The target was protein ApaG from Pseudomonadota.

Target sequence: MTDESNQIRVAVKTTYLESESDPARSRYLFAYTITIENVGLIPARLLSRYWKITGGDGHEQEVEGDGVVGQHPYLAPTEQFTYTSAAMLDTPVGMMQGQYTMLNDDGVRFAVDIPAFTLAMPQTLH

Starting sequence of the 66-residue minibinder: NIQLSEDEQFRAAKRIVRKYVKTFRRKARKVEKKMAKTKSKARRKELEQQIDALLEKLEGQIRKLV

A model of the two together, with the target as the first chain:
Amino acid sequence: MTDESNQIRVAVKTTYLESESDPARSRYLFAYTITIENVGLIPARLLSRYWKITGGDGHEQEVEGDGVVGQHPYLAPTEQFTYTSAAMLDTPVGMMQGQYTMLNDDGVRFAVDIPAFTLAMPQTLH
Amino acid sequence: NIQLSEDEQFRAAKRIVRKYVKTFRRKARKVEKKMAKTKSKARRKELEQQIDALLEKLEGQIRKLV
């Protein structure tokens, strides 16, 4: 049986920030834009985020934090929230993946996976 | 929920990153000028460590945005 009550869709777009990066010093900056959408049946609030960031050399960093961009979006069915933030790698390619913790109106906490996505300087993908 | 448009959110995030990077670049350039003038291997190593510390600060600032 599929649990349709707690369904959150996550979409991600990334952008390399060329003017803020410095490849000569191994600094690669990216913006990422995330849209979260409640495609379930119960309103839910985003409480916290977890990220794992993996560089091209395999070095991993983890981040946990309250909310996103200083907010705890509350999403009724069909509602969306879009936000943009930034990450820095010391390699020209890497990856992010993570999880949101949500709380629905029935008092149920549930995890929403953020599928892994690539961060890459454009010239790295010949 | 308070939400800016996608373009407005992108510009806001880029502005914050630009500010942090500009401060890092300014401070790092001062250290690099000292490195260009020294012939001491020990002093050069100390100045390289100062650059590393500035980078760690920038990394911490960006991590808070993640």
């Amino acid at each position: 049986m599929t649990d349709e009550s707690n369904q959150i869709r996550v979409a991600v777009k990334t952008t390399y920030l060329e003017s803020e990066s410095d490849p000569a010093r191994s600094r690669y900056l990216f913006a990422y834009t995330i849209t979260i959408e409640n495609v379930g049946l119960i309103p839910a609030r985003l409480l916290s985020r977890y990220w794992k960031i993996t560089g091209g050399d395999g070095h991993e960093q983890e981040v946990e934090g309250d909310g996103v961009v200083g907010q705890h979006p509350y999403l009724a069915p069909t509602e969306q929230f879009t936000y943009t933030s930034a990450a820095m790698l010391d390699t020209p390619v890497g990856m992010m993946q993570g999880q949101y913790t949500m709380l629905n109106d029935d008092g149920v906490r549930f995890a929403v996976d953020i599928p892994a996505f690539t961060l890459a300087m454009p010239q790295t993908l010949h | 929920n308070i939400q800016l448009s996608e373009d407005e959110q992108f510009r806001a995030a880029k502005r914050i990153v630009r500010k942090y990077v500009k401060t890092f670049r300014r401070k790092a350039r001062k250290v690099e000028k000292k490195m260009a003038k020294t012939k001491s291997k020990a002093r050069r190593k100390e100045l390289e460590q100062q650059i590393d510390a500035l980078l760690e600060k920038l990394e911490g600032q960006i991590r808070k945005l993640v």

All structures and binding effects described here were predicted by a model rather than measured, and experiments might show something different.

## Round 1

The binder edits R25E in helix 1 and K64H in helix 2 were together expected to reduce affinity. Both made the binder less positive, but neither this variant nor the starting design could be placed reliably on the target, so contacts offered no explanation. The starting design remained the template, the best design so far and the basis for further edits.

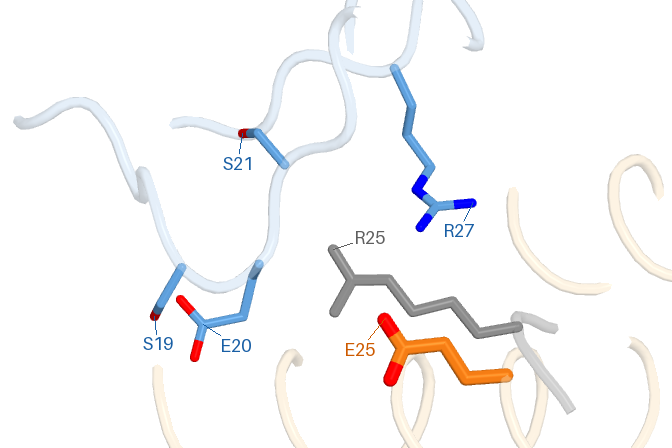
Binder edit R25E, with the old side chain in gray, the new one in orange and target residues S19, E20, S21 and R27 in blue. The close-ups each come from a single predicted structure, whose polar contacts are dashed; the text counts only contacts that most of the models share.

## Round 2

Pairing Q9L in helix 1 with the loop edit K39S was expected to enhance affinity, and this variant became the template. The binder now adopted a defined pose, with its L9 against target T82, whose methyl group offers a small nonpolar surface. Binder S39 made no consistent contact, although the contributions of the two edits could not be separated.

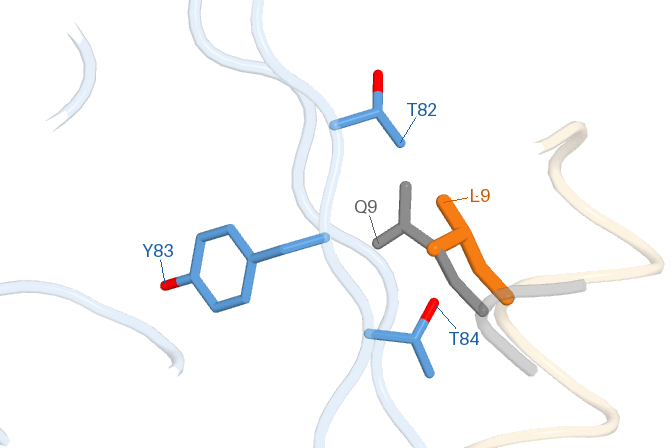
Binder edit Q9L with target T82, Y83 and T84.

## Round 3

K14L and F24Q, both in helix 1, were expected to enhance affinity greatly and were carried forward. Binder K14 had lain against target L17 and E20, whereas L14 touched only L17, a natural hydrophobic partner. Binder Q24 formed a hydrogen bond with target R27, against which the phenylalanine had only rested. Either change may have outweighed the loss of contact between binder V17 and target L17.

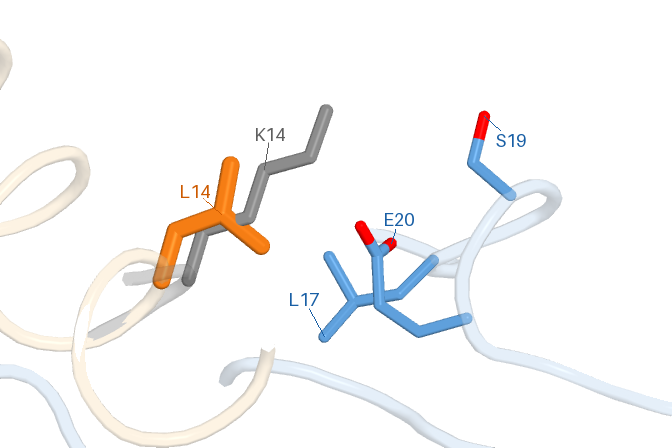
Binder edit K14L with target L17, S19 and E20.

## Round 4

A13R in helix 1 was expected to reduce affinity sharply and was not kept. Binder A13 had sat against target T84, and with arginine there the complex had no reliable pose. The helix probably lay too close to the target strand to accommodate a long, charged side chain.

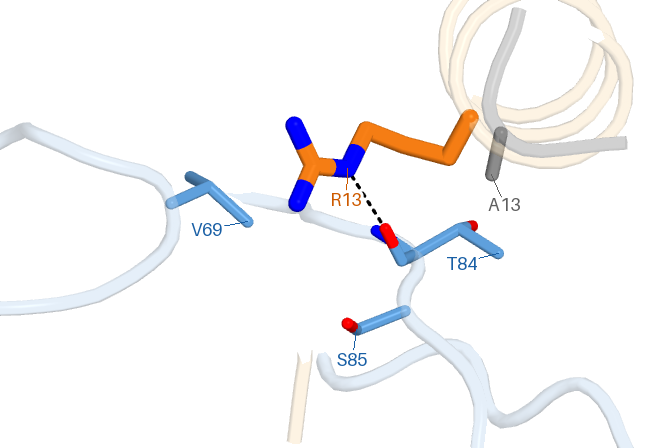
Binder edit A13R with target V69, T84 and S85.

## Round 5

With R18K and K19R in helix 1, affinity was expected to stay about the same, and the template was retained. Binder K18 still touched target E20 but lacked the salt bridge made by R18, while position 19 had no lasting contact with either side chain. Preserving a positive charge near the glutamate may have been sufficient.

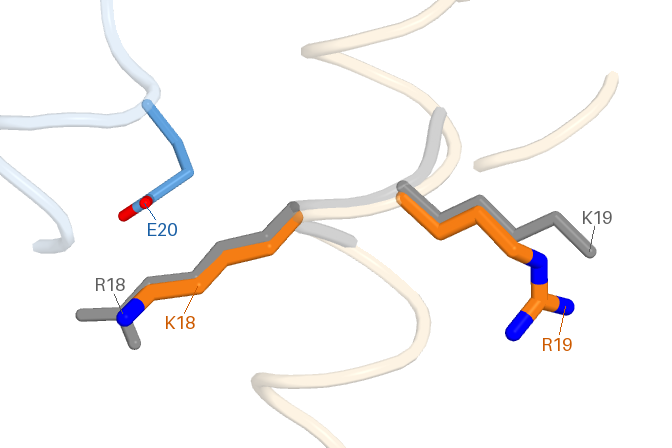
Binder edits R18K and K19R with target E20.

## Round 6

The helix 1 edit E6Q was expected to leave affinity essentially unchanged and was not adopted. Binder E6 had only grazed target K13 in this comparison, and Q6 made similarly faint contact with target T35 and T82. The negative charge therefore seemed to contribute little in this template.

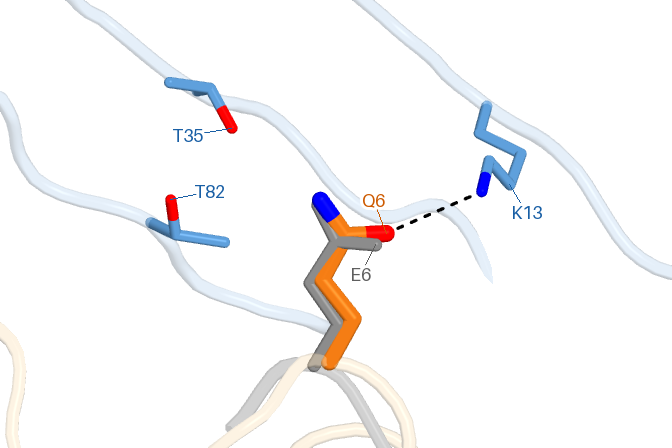
Binder edit E6Q with target K13, T35 and T82.

## Round 7

N1Y at the amino terminus and I62L in helix 2 were expected to reduce affinity markedly, and both were discarded. Binder N1 had made no persistent contact, whereas I62 had nestled among target L29, A87 and M88. The variant could not be positioned with confidence. Leucine's different branching may have fitted this hydrophobic patch poorly, although an effect of the tyrosine could not be excluded.

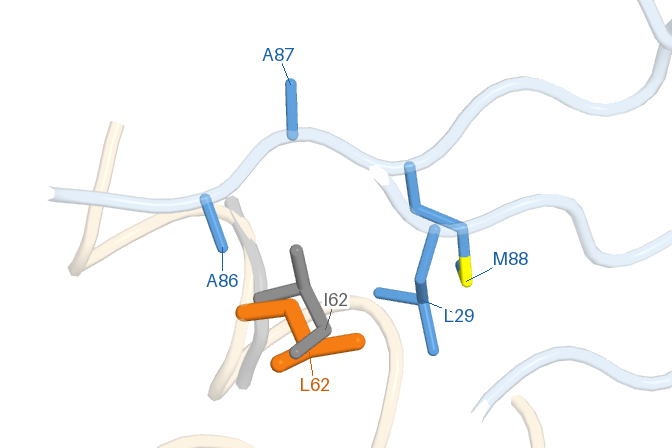
Binder edit I62L with target L29, A86, A87 and M88.

## Round 8

For E59R, I62A and R63M, all in helix 2, a large reduction in affinity was expected. In the template, which was retained, binder E59 touched target M88, binder I62 covered target L29, A87 and M88, and binder R63 lay against target V63. The variant had no dependable pose. Alanine would cover less of the hydrophobic patch, but the two charge changes could also have contributed.

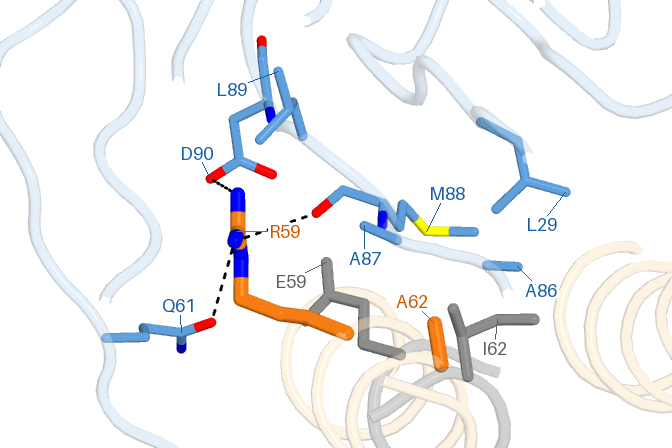
Binder edits E59R and I62A with target L29, Q61, A87, M88 and D90.

## Round 9

L9Q, which restored the starting residue in helix 1, was expected to enhance affinity and entered the template. Where leucine had simply leaned on target T82, binder Q9 formed a hydrogen bond to that residue's backbone and contacted target Y83. Binder E59 also gained packing and a salt bridge with target R27.

An amide can satisfy exposed backbone groups on a strand, as leucine cannot, which plausibly explained the preference. The result also suggested that K39S had mattered in round 2, although the surrounding sequence had since changed.

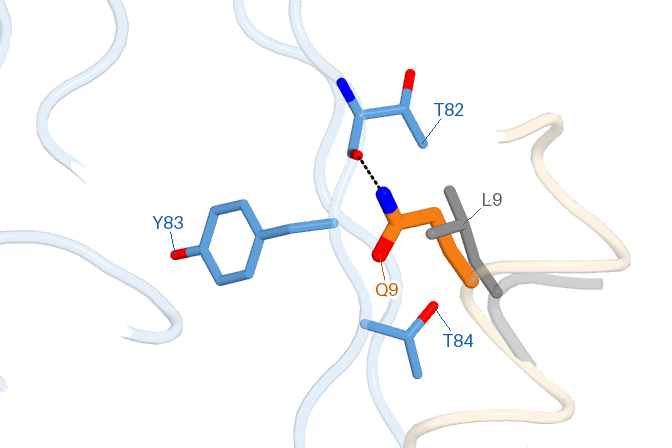
Binder edit L9Q with target T82, Y83 and T84.

## Round 10

Introducing F10W in helix 1 and L55Y in helix 2 was expected to reduce affinity, so the template stood. Binder W10 kept the phenylalanine's contacts with target T15 and A31 and added L17 and T84. Binder Y55 kept target R25, reached R27 and hydrogen-bonded to D22. Elsewhere, binder Q3 gained a hydrogen bond to the target T82 backbone, while binder E59 lost its packing and salt bridge with target R27. That loss may have mattered, but the broader contacts did not readily explain the outcome.

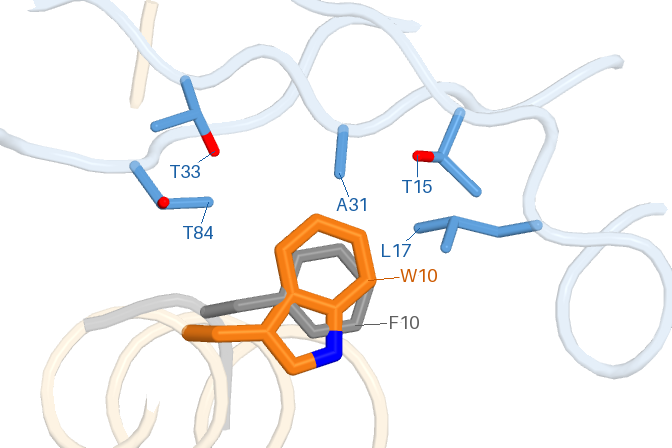
Binder edit F10W with target T15, L17, A31, T33 and T84.

## Round 11

F10S in helix 1 and L65V in helix 2 were expected to reduce affinity and were dropped. Binder position 10 left target T15 and A31 to touch Y83 and hydrogen-bond with the backbone of T82 and T84. Binder position 65 kept its backbone hydrogen bond to target S85.

Helix 1 appeared to shift: its A13, L14 and V17 gained contacts with target S85, T84 and A86, respectively. Meanwhile, binder E6 lost target K13 and T33, and binder Q9 lost its hydrogen bond to target T82. The phenyl ring may have helped hold the helix in register.

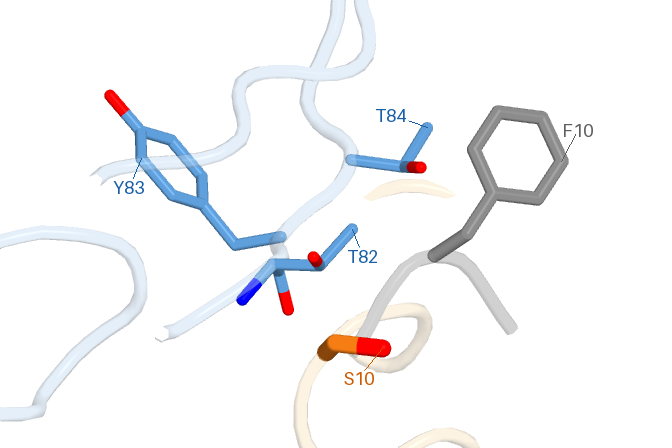
Binder edit F10S with target T82, Y83 and T84, the old binder superimposed on the new pose.

## Round 12

Together, I2H near the amino terminus, R25Y in helix 1 and I51E in helix 2 were expected to reduce affinity severely. No trustworthy pose emerged, and the template was kept. Binder I2 had only brushed target Q71 and F81, as binder I51 had brushed target R25. The binder's own R25 had donated hydrogen bonds to the backbone of target S19 and S21. Tyrosine could hardly reproduce both, making it a plausible but unproven cause.

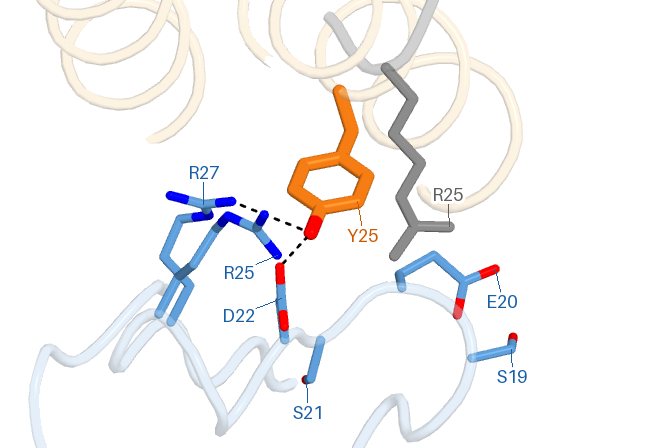
Binder edit R25Y with target S19, E20, S21, D22, R25 and R27.

## Round 13

V21Y in helix 1 and I62W in helix 2 brought a steep reduction in expected affinity and were rejected. Binder V21 had rested on target E20, and binder I62 on target L29, A87 and M88, but the variant had no well-defined placement. Either bulky aromatic ring may have crowded a site suited to a compact, branched side chain.

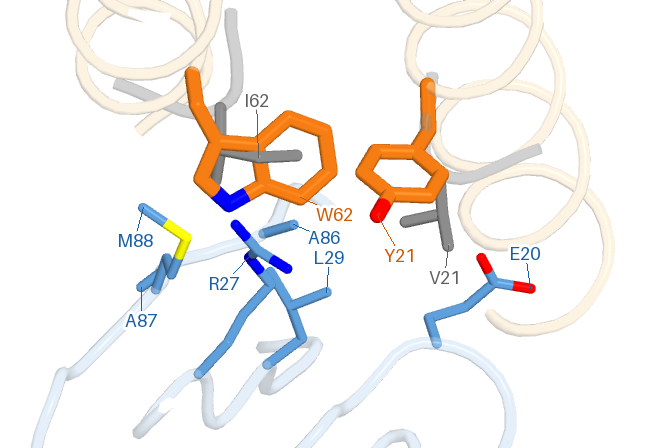
Binder edits I62W and V21Y with target E20, R27, L29, A87 and M88.

## Round 14

E48Q in helix 2 and V66L at the carboxyl terminus were expected to reduce affinity, leaving the template unchanged. Binder position 48 made no stable contact in either form. Binder V66 had fitted against target W51, I53, V63 and A87, with a backbone hydrogen bond to R49. Leucine exchanged packing on target W51 for Y32 and M96 and added backbone hydrogen bonds to Y32 and W51. Binder I62 gained target A86, while binder E59 lost its packing against target R27. The longer side chain may have reseated helix 2 less favorably.

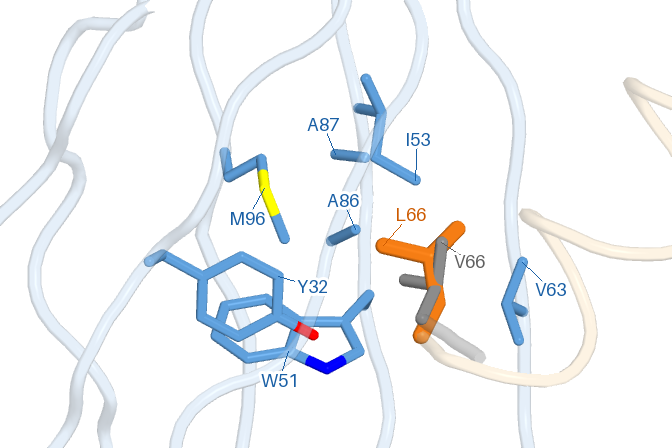
Binder edit V66L with target Y32, W51, I53, V63, A87 and M96.

## Round 15

The combination of I2Y and V66Y near the two ends with V21R in helix 1 was expected to reduce affinity greatly and was set aside. No credible pose remained. Binder I2 had been marginal to the interface, whereas V21 had touched target E20. Tyrosine may have been too large for the hydrophobic site around target W51 and I53 that held binder V66, although that edit was not tested alone.

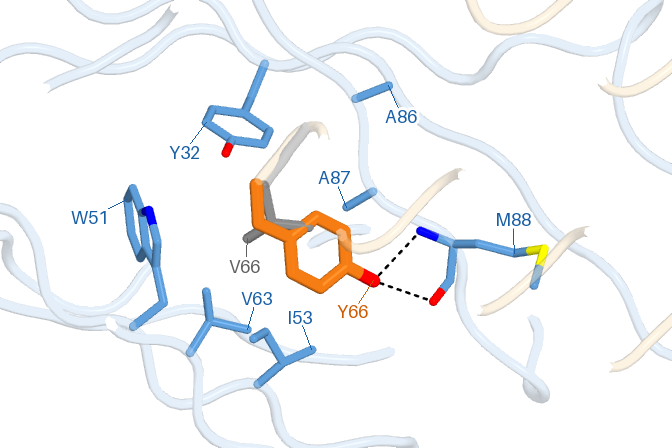
Binder edit V66Y with target Y32, W51, I53, V63 and A87.

## Round 16

N1Q at the amino terminus, with T23G and Q24F in helix 1, was expected to enhance affinity, and all three edits joined the template. Binder Q1 kept the asparagine's hydrogen bond to the target Y74 backbone but no longer lay against P73 and Y74. Binder position 23 had no regular contact before or after.

Binder Q24 had by this stage no steady partner, whereas F24 rested against target R25, and arginine can pack well with an aromatic ring. Binder Q3 also gained a hydrogen bond to the target T82 backbone, while binder E59 lost its packing against target R27. Either new contact could have helped, but no single edit could be credited.

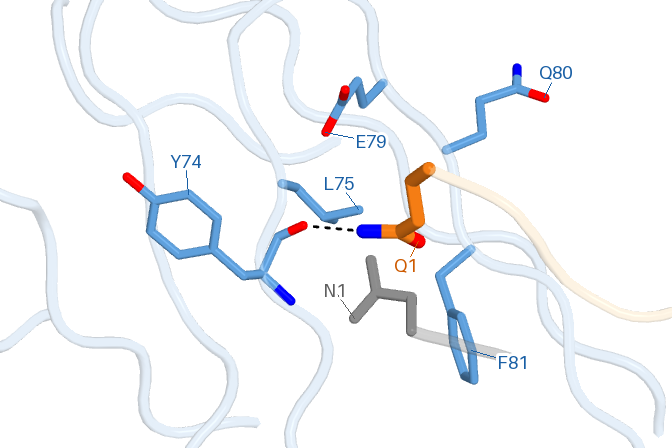
Binder edit N1Q with target Y74, L75, E79, Q80 and F81, the old binder superimposed on the new pose.

## Round 17

V17K in helix 1 was expected to reduce affinity drastically and was not retained. Binder V17 had contacted target E20, yet a lysine that might have paired with this glutamate left the binder without a reliable pose. The position probably lay too enclosed, near hydrophobic target residues such as L17 and L29, to accept a long, charged side chain.

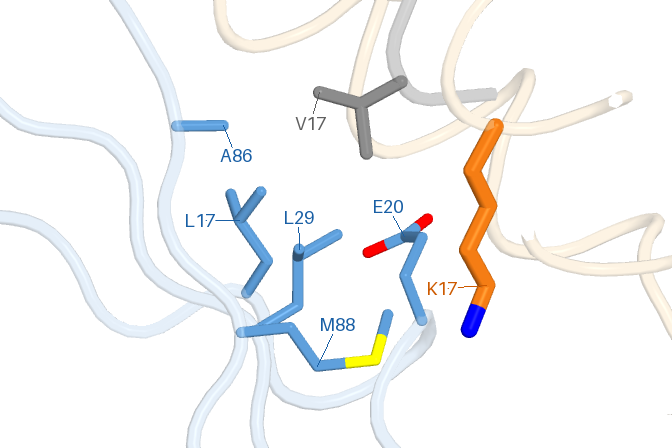
Binder edit V17K with target L17, E20, L29, A86 and M88.

## Round 18

With Q3R in the amino-terminal loop and L55P and K64A in helix 2, affinity was expected to be much reduced, and the template was kept. Binder Q3 had touched target F81 and hydrogen-bonded to the T82 backbone, binder L55 had lain on target R25, and binder K64 had scarcely reached target R49. The variant could not be placed with any certainty. Proline may have disrupted helix 2, although replacing the glutamine could also have been costly.

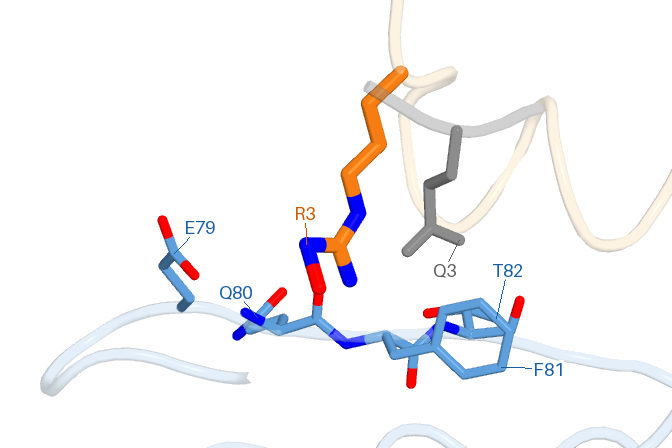
Binder edit Q3R with target E79, Q80, F81 and T82.

## Final design

The best design overall was the template from round 16. It differed from the start by N1Q, K14L, T23G and K39S, which together were expected to enhance affinity greatly, and its interface was predicted with confidence.

Final sequence: QIQLSEDEQFRAALRIVRKYVKGFRRKARKVEKKMAKTSSKARRKELEQQIDALLEKLEGQIRKLV

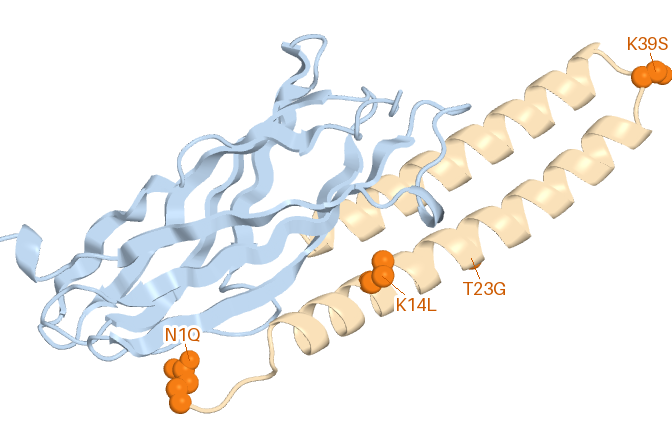
The final complex, with the target in pale blue, the binder in pale orange and side chains differing from the start as orange spheres.

The predictions favored a binder that covered the target's strands with closely fitting nonpolar side chains. In helix 1, these were F10 against target T15 and A31, a small A13 against target T84, and L14 against target L17, followed by compact V17 and V21 beside target E20. At the other end of the binder, branched I62 covered target L29, A87 and M88, and binder V66 occupied the site lined by target W51, I53 and V63.

Around this core, the predictions favored hydrogen bonds to the target backbone, from binder Q3 and Q9 to target T82 and from binder R25 to target S19 and S21. Conservative edits at binder positions 6, 18 and 19 were tolerated.

The clearest things to avoid were long, positive side chains at binder positions 13 and 17 and leucine in place of Q9, each tested alone. Combined edits also argued, less directly, against resizing F10, reshaping I62, enlarging V21 or V66, replacing binder R25 and placing proline in helix 2. Fit appeared to matter more for predicted affinity than added bulk or extra contacts.